# A nanobody against prefoldin subunit 1

The target was prefoldin subunit 1 from Brachionus: MSTAVLHPNVDLELKKAFEDLQVKMLTNRNQMKVIGAQVDQLKRQIQHAKLTESELNQLEKSVPMYEGIGRMFVLSDKDKVMKNLDTKAKNYETKIQSLEKSKEYLEKSLKDSEQSLRELISVKQGKK

The starting binder was a nanobody, numbered sequentially along its chain: QVQLQESGGGLVQAGGSLRLSCAVSGSFFSGYGADWYRQAPGKQRELVASLNFIGGTAYADSVKGRFTITRDNAKNTVYLQMNSLKPEDTAVYYCHADVFGGAPSLTLGDYWGQGTQVTVSS

A model of the two together, with the target as the first chain:
Amino acid sequence: MSTAVLHPNVDLELKKAFEDLQVKMLTNRNQMKVIGAQVDQLKRQIQHAKLTESELNQLEKSVPMYEGIGRMFVLSDKDKVMKNLDTKAKNYETKIQSLEKSKEYLEKSLKDSEQSLRELISVKQGKK
Amino acid sequence: QVQLQESGGGLVQAGGSLRLSCAVSGSFFSGYGADWYRQAPGKQRELVASLNFIGGTAYADSVKGRFTITRDNAKNTVYLQMNSLKPEDTAVYYCHADVFGGAPSLTLGDYWGQGTQVTVSS
Repeated sequence: MSTAVLHPNVDLELKKAFEDLQVKMLTNRNQMKVIGAQVDQLKRQIQHAKLTESELNQLEKSVPMYEGIGRMFVLSDKDKVMKNLDTKAKNYETKIQSLEKSKEYLEKSLKDSEQSLRELISVKQGKK
Repeated sequence: QVQLQESGGGLVQAGGSLRLSCAVSGSFFSGYGADWYRQAPGKQRELVASLNFIGGTAYADSVKGRFTITRDNAKNTVYLQMNSLKPEDTAVYYCHADVFGGAPSLTLGDYWGQGTQVTVSS
């Protein structure tokens, strides 16, 4: 079975490969959509934190402030509130970093899958 | 509900290694992002490592090259391998999870474990 025998299932194998590629491409597109939504939400949270910092910078240091910690509010000074906002923004930027790298990987995988699909179509049409 | 249980903390000498585990249990998810945070006394809770829902990772600058986050989907467990530990790594380490359903739901829950103490002696 090494060279001279055409397997009766060759057309089915090509159909399966074609369907698997299309499922992979759809999955990649859906995952990129979810990544986009997560990145957008994180960016909005970062922008919200930065706007809050900008407003707090205009306040006098002696103004009492409260922070939410779970179900509790704790009296805090301006400097601690500003540090907490900065830390939250930094944490969200780190999460965005992982998502942006994953999006780049999916974009490349989608592009490679599109090329593979074109090649399969050419084989099925007898052009290659 | 999603529940998180950390384990693997303890006392270790500087330069040593520890592996933290976070067992994730719950009724519904098709995938999840998971994070490790830490909090030293008197400091803000800071992100240490993040693992997104498709396996991408990111790390705080202070731990890059020393810490590795991984996931075992068969065991529903997230790990933090900590190498070349320093006294400044001393903190309570918390597991955190975002659980997503099949549809694009941005956040299904904000889930935290109870934390596990890591102490690095000089």

Every structure and binding outcome described here was predicted by computation, and none was measured.

## CDR2 and the loops beside it

In trial 1, the D35Q/F100H variant was predicted to bind far less tightly than the starting design, which remained the current lead. The binder's Asp35, in CDR1, had formed a salt bridge with target Lys95, and Phe100, in CDR3, had rested against target Gln38. Glutamine removed the charge and histidine made the ring more polar. The variant found no reliable placement on the target, and neither substitution could be blamed alone.

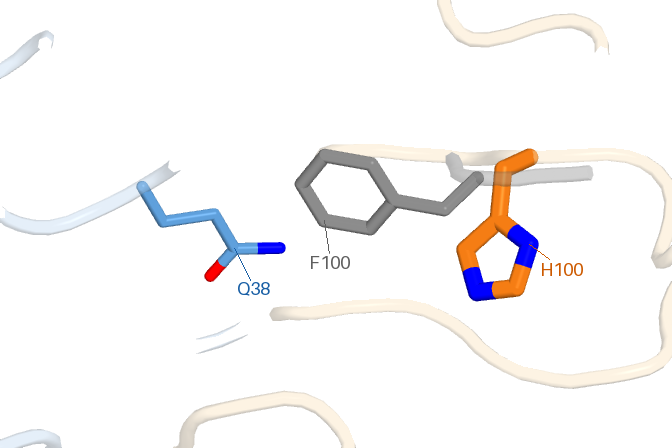
F100H near target Gln38, overlaid on the earlier pose, with the old side chain gray, the new one orange and the target blue. These views use one predicted model apiece and draw its polar contacts as dashes; the text counts only contacts that most of the models share.

In simulations for trial 2, F53N/H96Q was predicted to bind far less favorably than the current lead, with no dependable pose. Phe53, in CDR2, had covered target Val34, Ile35 and Gln38, whereas the binder's His96 had only grazed target Lys95. A small, polar asparagine probably made a poor cover for that largely nonpolar patch.

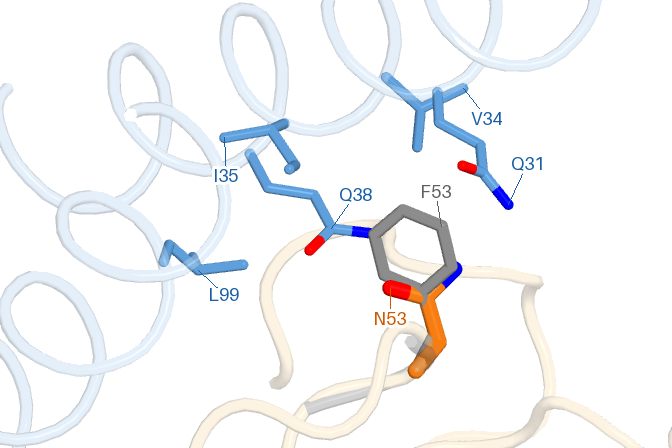
F53N, overlaid on the earlier pose, beside target Val34, Ile35 and Gln38.

The prediction for trial 3 was that N52K/G56N/T57S greatly weakened binding. In CDR2, Asn52 had hydrogen-bonded to target Ser98, including its backbone, and to Ser102, while lying against Leu99. The binder's Gly56 and Thr57 had made only glancing contact. No convincing complex emerged, perhaps because a long lysine could not reproduce the close-range bonding of a short amide.

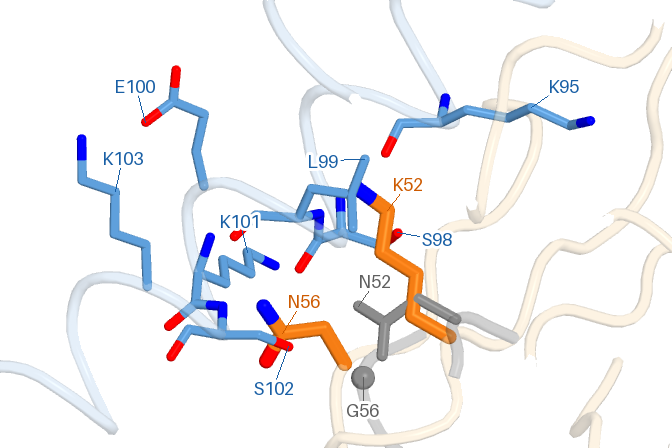
N52K and G56N, overlaid on the earlier pose, near target Ser98, Leu99 and Ser102.

Trial 4 introduced F100V/T107F, and predicted binding held about steady, so the current lead was kept. Valine at binder position 100 touched target Val34 in place of Gln38, while CDR3 position 107 made no lasting contact with either side chain. A ring at position 100 therefore appeared dispensable in this pose.

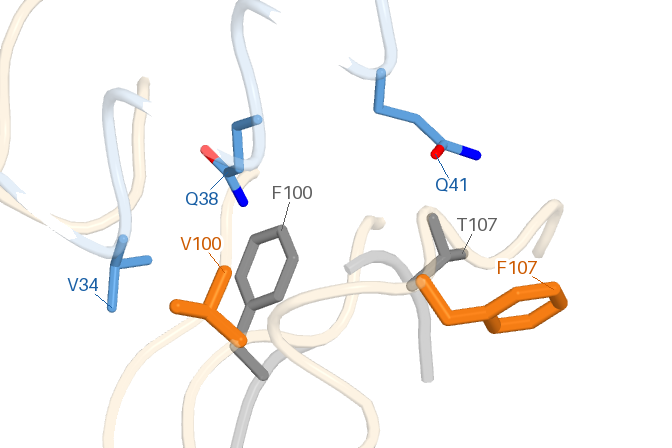
F100V and T107F with target Val34, Gln38 and Gln41.

Should the binder carry N52Q/G56N/F100Y, as in trial 5, its affinity was expected to fall steeply. Glutamine kept the amide of Asn52 but lengthened its reach, which may have spoiled the hydrogen bonds to target Ser98 and Ser102. The binder also lost a flexible glycine and gained a hydroxyl on the ring that had faced target Gln38. Without a trustworthy pose, these effects could not be separated.

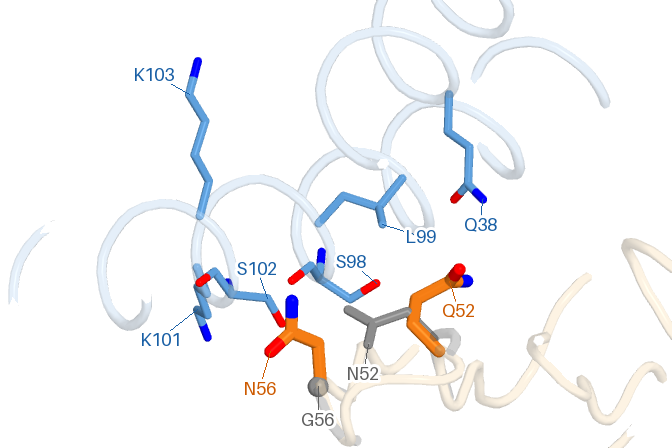
N52Q and G56N, overlaid on the earlier pose, near target Ser98, Leu99 and Ser102.

In trial 6, the modelled D35N/F53D/Y59P complex was much weaker than that of the current lead and had no well-defined arrangement. The substitutions neutralized a partner of target Lys95, put a charge where Phe53 had met target Val34 and Ile35, and introduced a rigid proline where Tyr59 had brushed target Thr94. Any of these could have been costly.

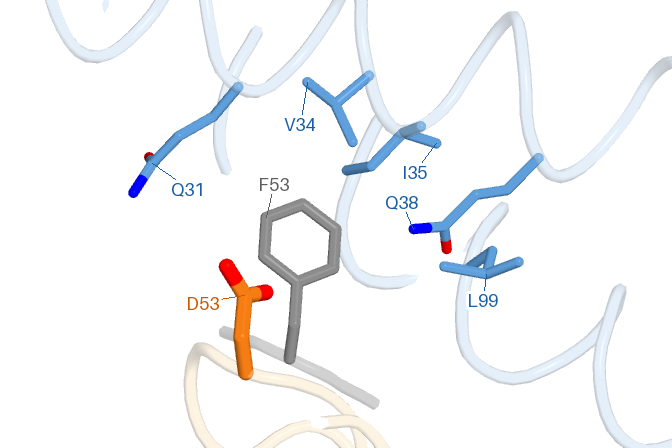
F53D, overlaid on the earlier pose, facing target Val34, Ile35 and Gln38.

Simulations in trial 7 predicted that F53P/I54V would bind far less favorably than the current lead, without a reliable pose. The binder's Ile54 had nestled against target Gln31, Ser102 and Leu106, next to the patch under Phe53. Both replacements offered less nonpolar surface, and proline may also have distorted CDR2.

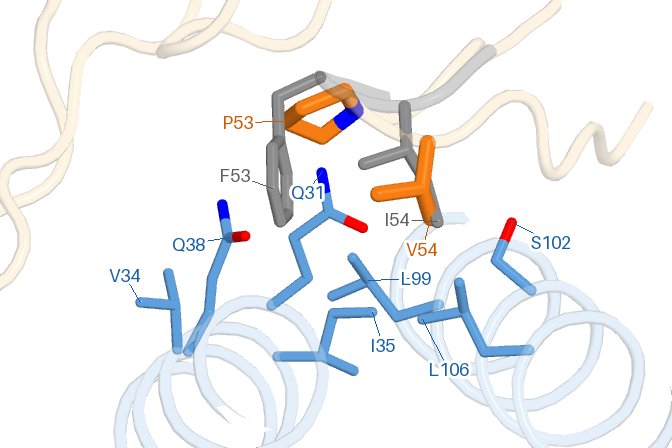
F53P and I54V with target Gln31, Val34, Ile35 and Leu106.

## The helical surfaces around target Lys95 and Gln41

For trial 8, the computed result was that S50H/F100N strengthened binding, and the variant became the current lead. Ser50, in CDR2, had scarcely reached target Lys95 and Ser98. The longer histidine lay against Lys95 and hydrogen-bonded to Ser98, whereas Asn100 merely skimmed target Gln38 and Gln41. Elsewhere, the binder's Leu47, Phe53 and Ala103 gained contact with target Lys95, Leu99 and Gln41, respectively. Histidine seemed the likelier source of the gain, although it was not tested alone.

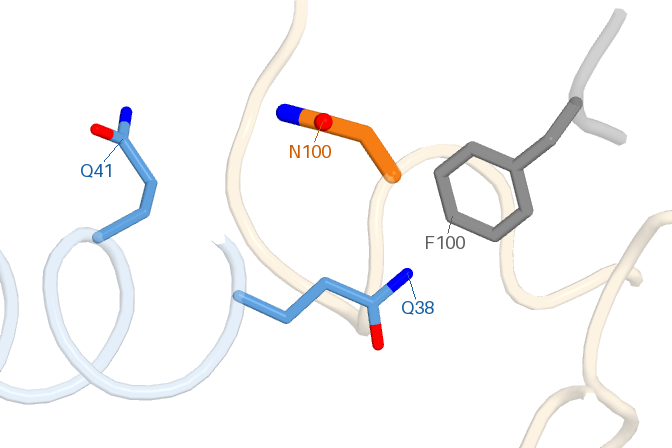
F100N near target Gln38 and Gln41, with the old binder overlaid on the new pose.

Trial 9 added G31L/N100F/L108I, and predicted binding improved over the current lead, which this variant replaced. The restored Phe100 packed against target Gln38, Gln41 and Leu42. In CDR3, Ile108 met target Gln41, Leu42 and Gln45, where leucine had made no stable contact, and Leu31 in CDR1 lightly touched target Gln38.

The pose also shifted. The binder's Leu106 now leaned on target Arg44 and made a backbone hydrogen bond to Gln45, while framework residues Gln44 and Leu47 gave up contact with target Asn84, Thr94 and Lys95. Burial of target Leu42 and the neighboring glutamine stems plausibly outweighed those losses.

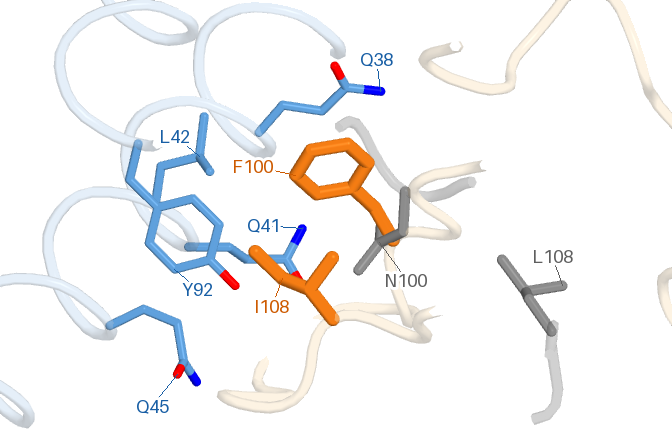
N100F and L108I with target Gln38, Gln41, Leu42 and Gln45.

With D98N/F100Y/S105A, in trial 10, affinity was expected to drop far below that of the current lead. Asp98, in CDR3, had shared target Lys95 with Asp35, and asparagine could not keep that salt bridge. Tyrosine added a hydroxyl to the ring beside target Leu42, while the binder's Ser105 had been only marginally involved. No credible pose was obtained, and the lost charge was one likely cause.

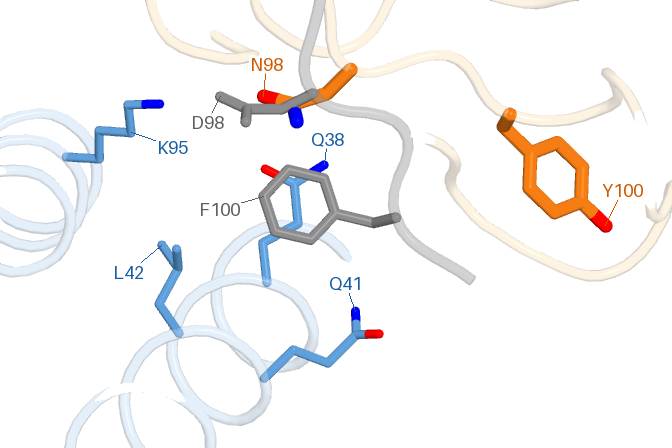
D98N and F100Y, overlaid on the earlier pose, near target Gln38, Leu42 and Lys95.

In trial 11, the I54V/G101V variant was predicted to bind much less tightly than the current lead, and its placement was uncertain. Valine shortened a side chain that had reached target Gln31, Ile35, Ser102 and Leu106. The binder's Gly101 had only brushed target Gln41, but a branched residue there may have restricted the turn of CDR3.

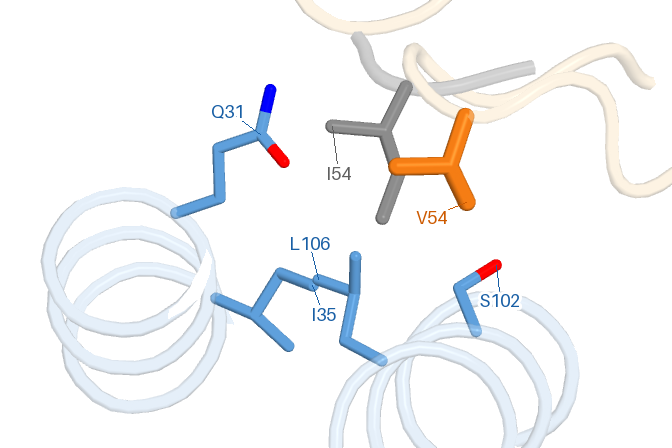
I54V with target Gln31, Ile35, Ser102 and Leu106.

In simulations for trial 12, A34V/L106G was predicted to bind more favorably than the current lead and took its place. The binder's position 34, in CDR1, made no persistent target contact before or after. Gly106 retained only faint contact with target Gln41, Arg44 and Gln45, giving up the packing and backbone hydrogen bond made by leucine. These contacts did not explain the gain.

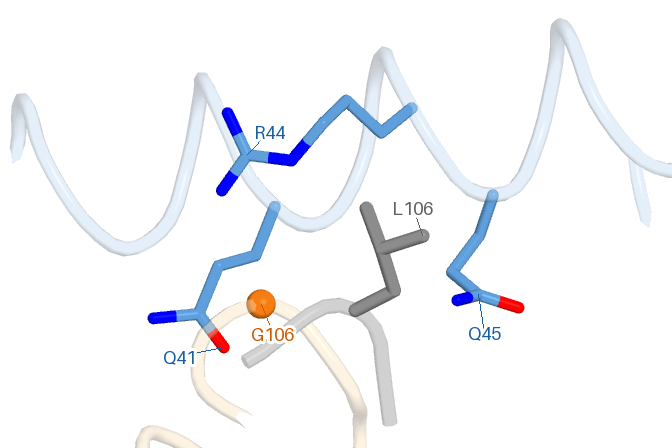
L106G beside target Gln41, Arg44 and Gln45.

## CDR3 and its partners in CDR2

The prediction for trial 13 was that N52K/I54V/D98P severely weakened binding. The variant replaced the amide bonded to target Ser98 and Ser102, trimmed the side chain touching target Gln31 and Leu106, and removed a salt bridge to target Lys95. No reliable complex formed in the model, and any of the substitutions might have been responsible.

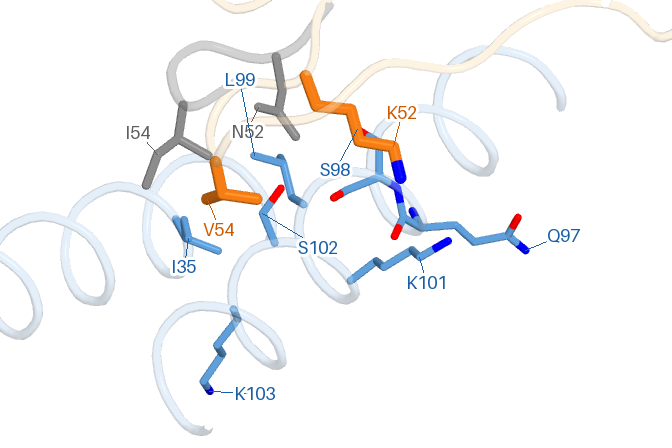
N52K and I54V, overlaid on the earlier pose, near target Ile35, Ser98 and Ser102.

Trial 14 tested G56L/G106N/T107G, and predicted binding deteriorated sharply against the current lead, leaving no clear pose. All three binder residues had sat at the rim, Gly56 by target Ser98 and Ser102 and the other two by target Gln41 and Gln45. Such light contacts explained little, though exchanging glycines may have altered the loop shapes.

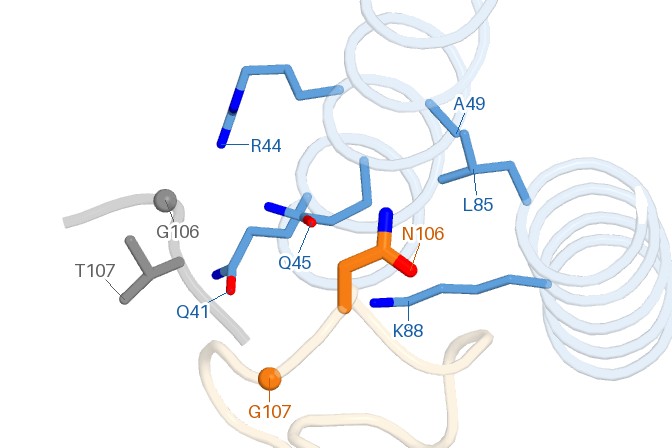
G106N and T107G, overlaid on the earlier pose, near target Gln41, Arg44 and Gln45.

Should the binder carry I54H/G101T/G106T, as in trial 15, its affinity was expected to fall a long way. The pose shifted, and none of the new residues kept steady contact. Ile54's packing against target Gln31 and Leu106 disappeared, as did a backbone hydrogen bond that Gly101 made to target Gln41 in the current lead. A polar ring and a stiffer CDR3 may both have contributed.

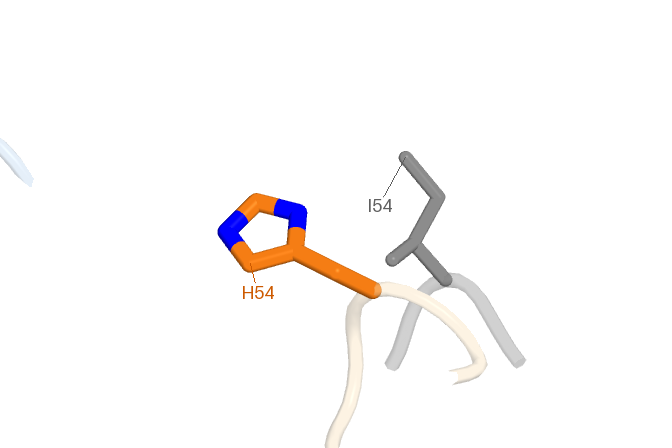
I54H, with the old binder overlaid on the new pose and no target residue near enough to be drawn.

In trial 16, the modelled F100Y/I108S complex was far weaker than that of the current lead. Tyr100 kept contact with target Gln38 but not Gln41 or Leu42, and Ser108 lost isoleucine's hold on target Gln41, Leu42 and Gln45. Asp98 also lost its salt bridge to target Lys95. New contacts from the binder's Tyr37 and Leu47 to Lys95, and from its Gln44 to target Asn84, evidently did not compensate. The pair of substitutions suggested that the surface around target Leu42 preferred nonpolar cover.

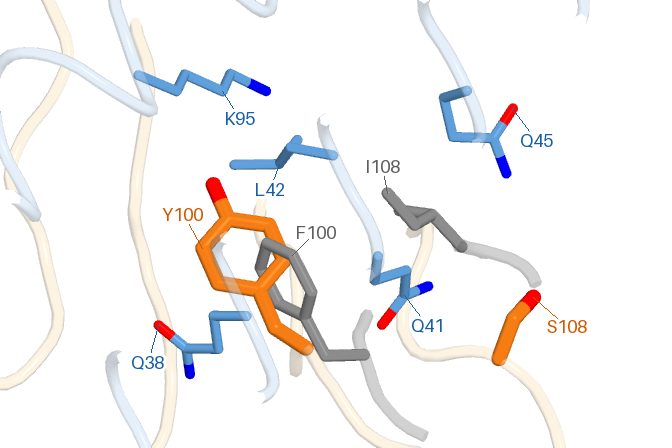
F100Y and I108S with target Gln38, Gln41, Leu42, Gln45 and Lys95.

Simulations in trial 17 predicted that F53V/D98T/G106H would bind far less favorably than the current lead, with no dependable pose. Valine was probably too small to span target Val34, Ile35, Gln38 and Leu99 as Phe53 had. Threonine removed a charge paired with target Lys95, and histidine added bulk near target Arg44. Their separate costs remained unknown.

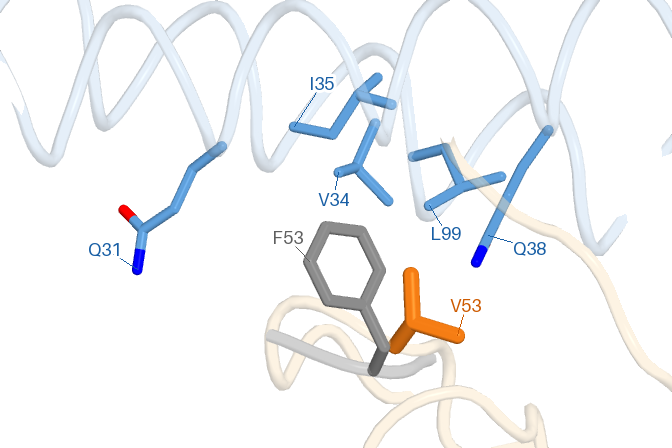
F53V, overlaid on the earlier pose, beside target Val34, Ile35, Gln38 and Leu99.

## The interface as a whole

The best design came from trial 12 and carried G31L/A34V/S50H/L106G/L108I, with Phe100 restored. It was predicted to bind far better than the starting design, through a confidently modelled interface.

Its sequence was: QVQLQESGGGLVQAGGSLRLSCAVSGSFFSLYGVDWYRQAPGKQRELVAHLNFIGGTAYADSVKGRFTITRDNAKNTVYLQMNSLKPEDTAVYYCHADVFGGAPSGTIGDYWGQGTQVTVSS

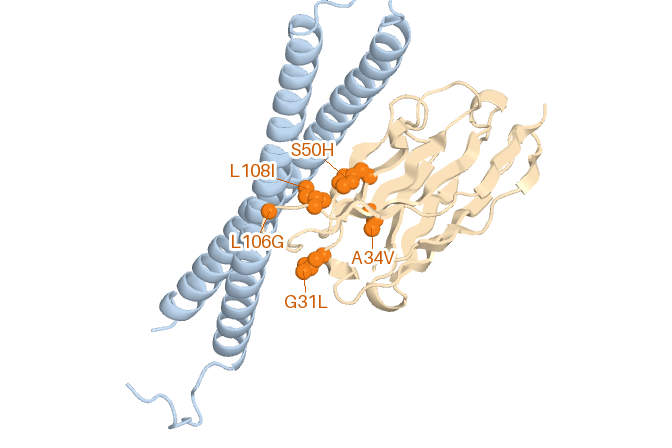
The whole final complex, with the target pale blue, the binder pale orange and side chains that differ from the start as orange spheres.

The predictions favored acidic residues at binder positions 35 and 98, paired with target Lys95, and a histidine at 50 that reached both Lys95 and Ser98. Beside them, the short amide of Asn52 suited target Ser98 and Ser102.

Nonpolar side chains were favored on either side of this polar center. The binder's Phe53 and Ile54 covered target Gln31, Val34, Ile35, Leu99 and Leu106, while Phe100 and Ile108 covered the stretch from target Gln38 to Gln45, around Leu42. The backbones of Leu31 and Gly101 hydrogen-bonded to target Gln38 and Gln41, and framework Gln44 and Leu47 extended the interface to target Lys83, Thr87 and Asn91.

The predictions argued against neutralizing either aspartate, lengthening Asn52, making binder positions 53, 54 or 108 smaller or more polar, placing tyrosine at 100, or replacing Gly56 or Gly101. Because every trial combined substitutions, each of these preferences remained an inference.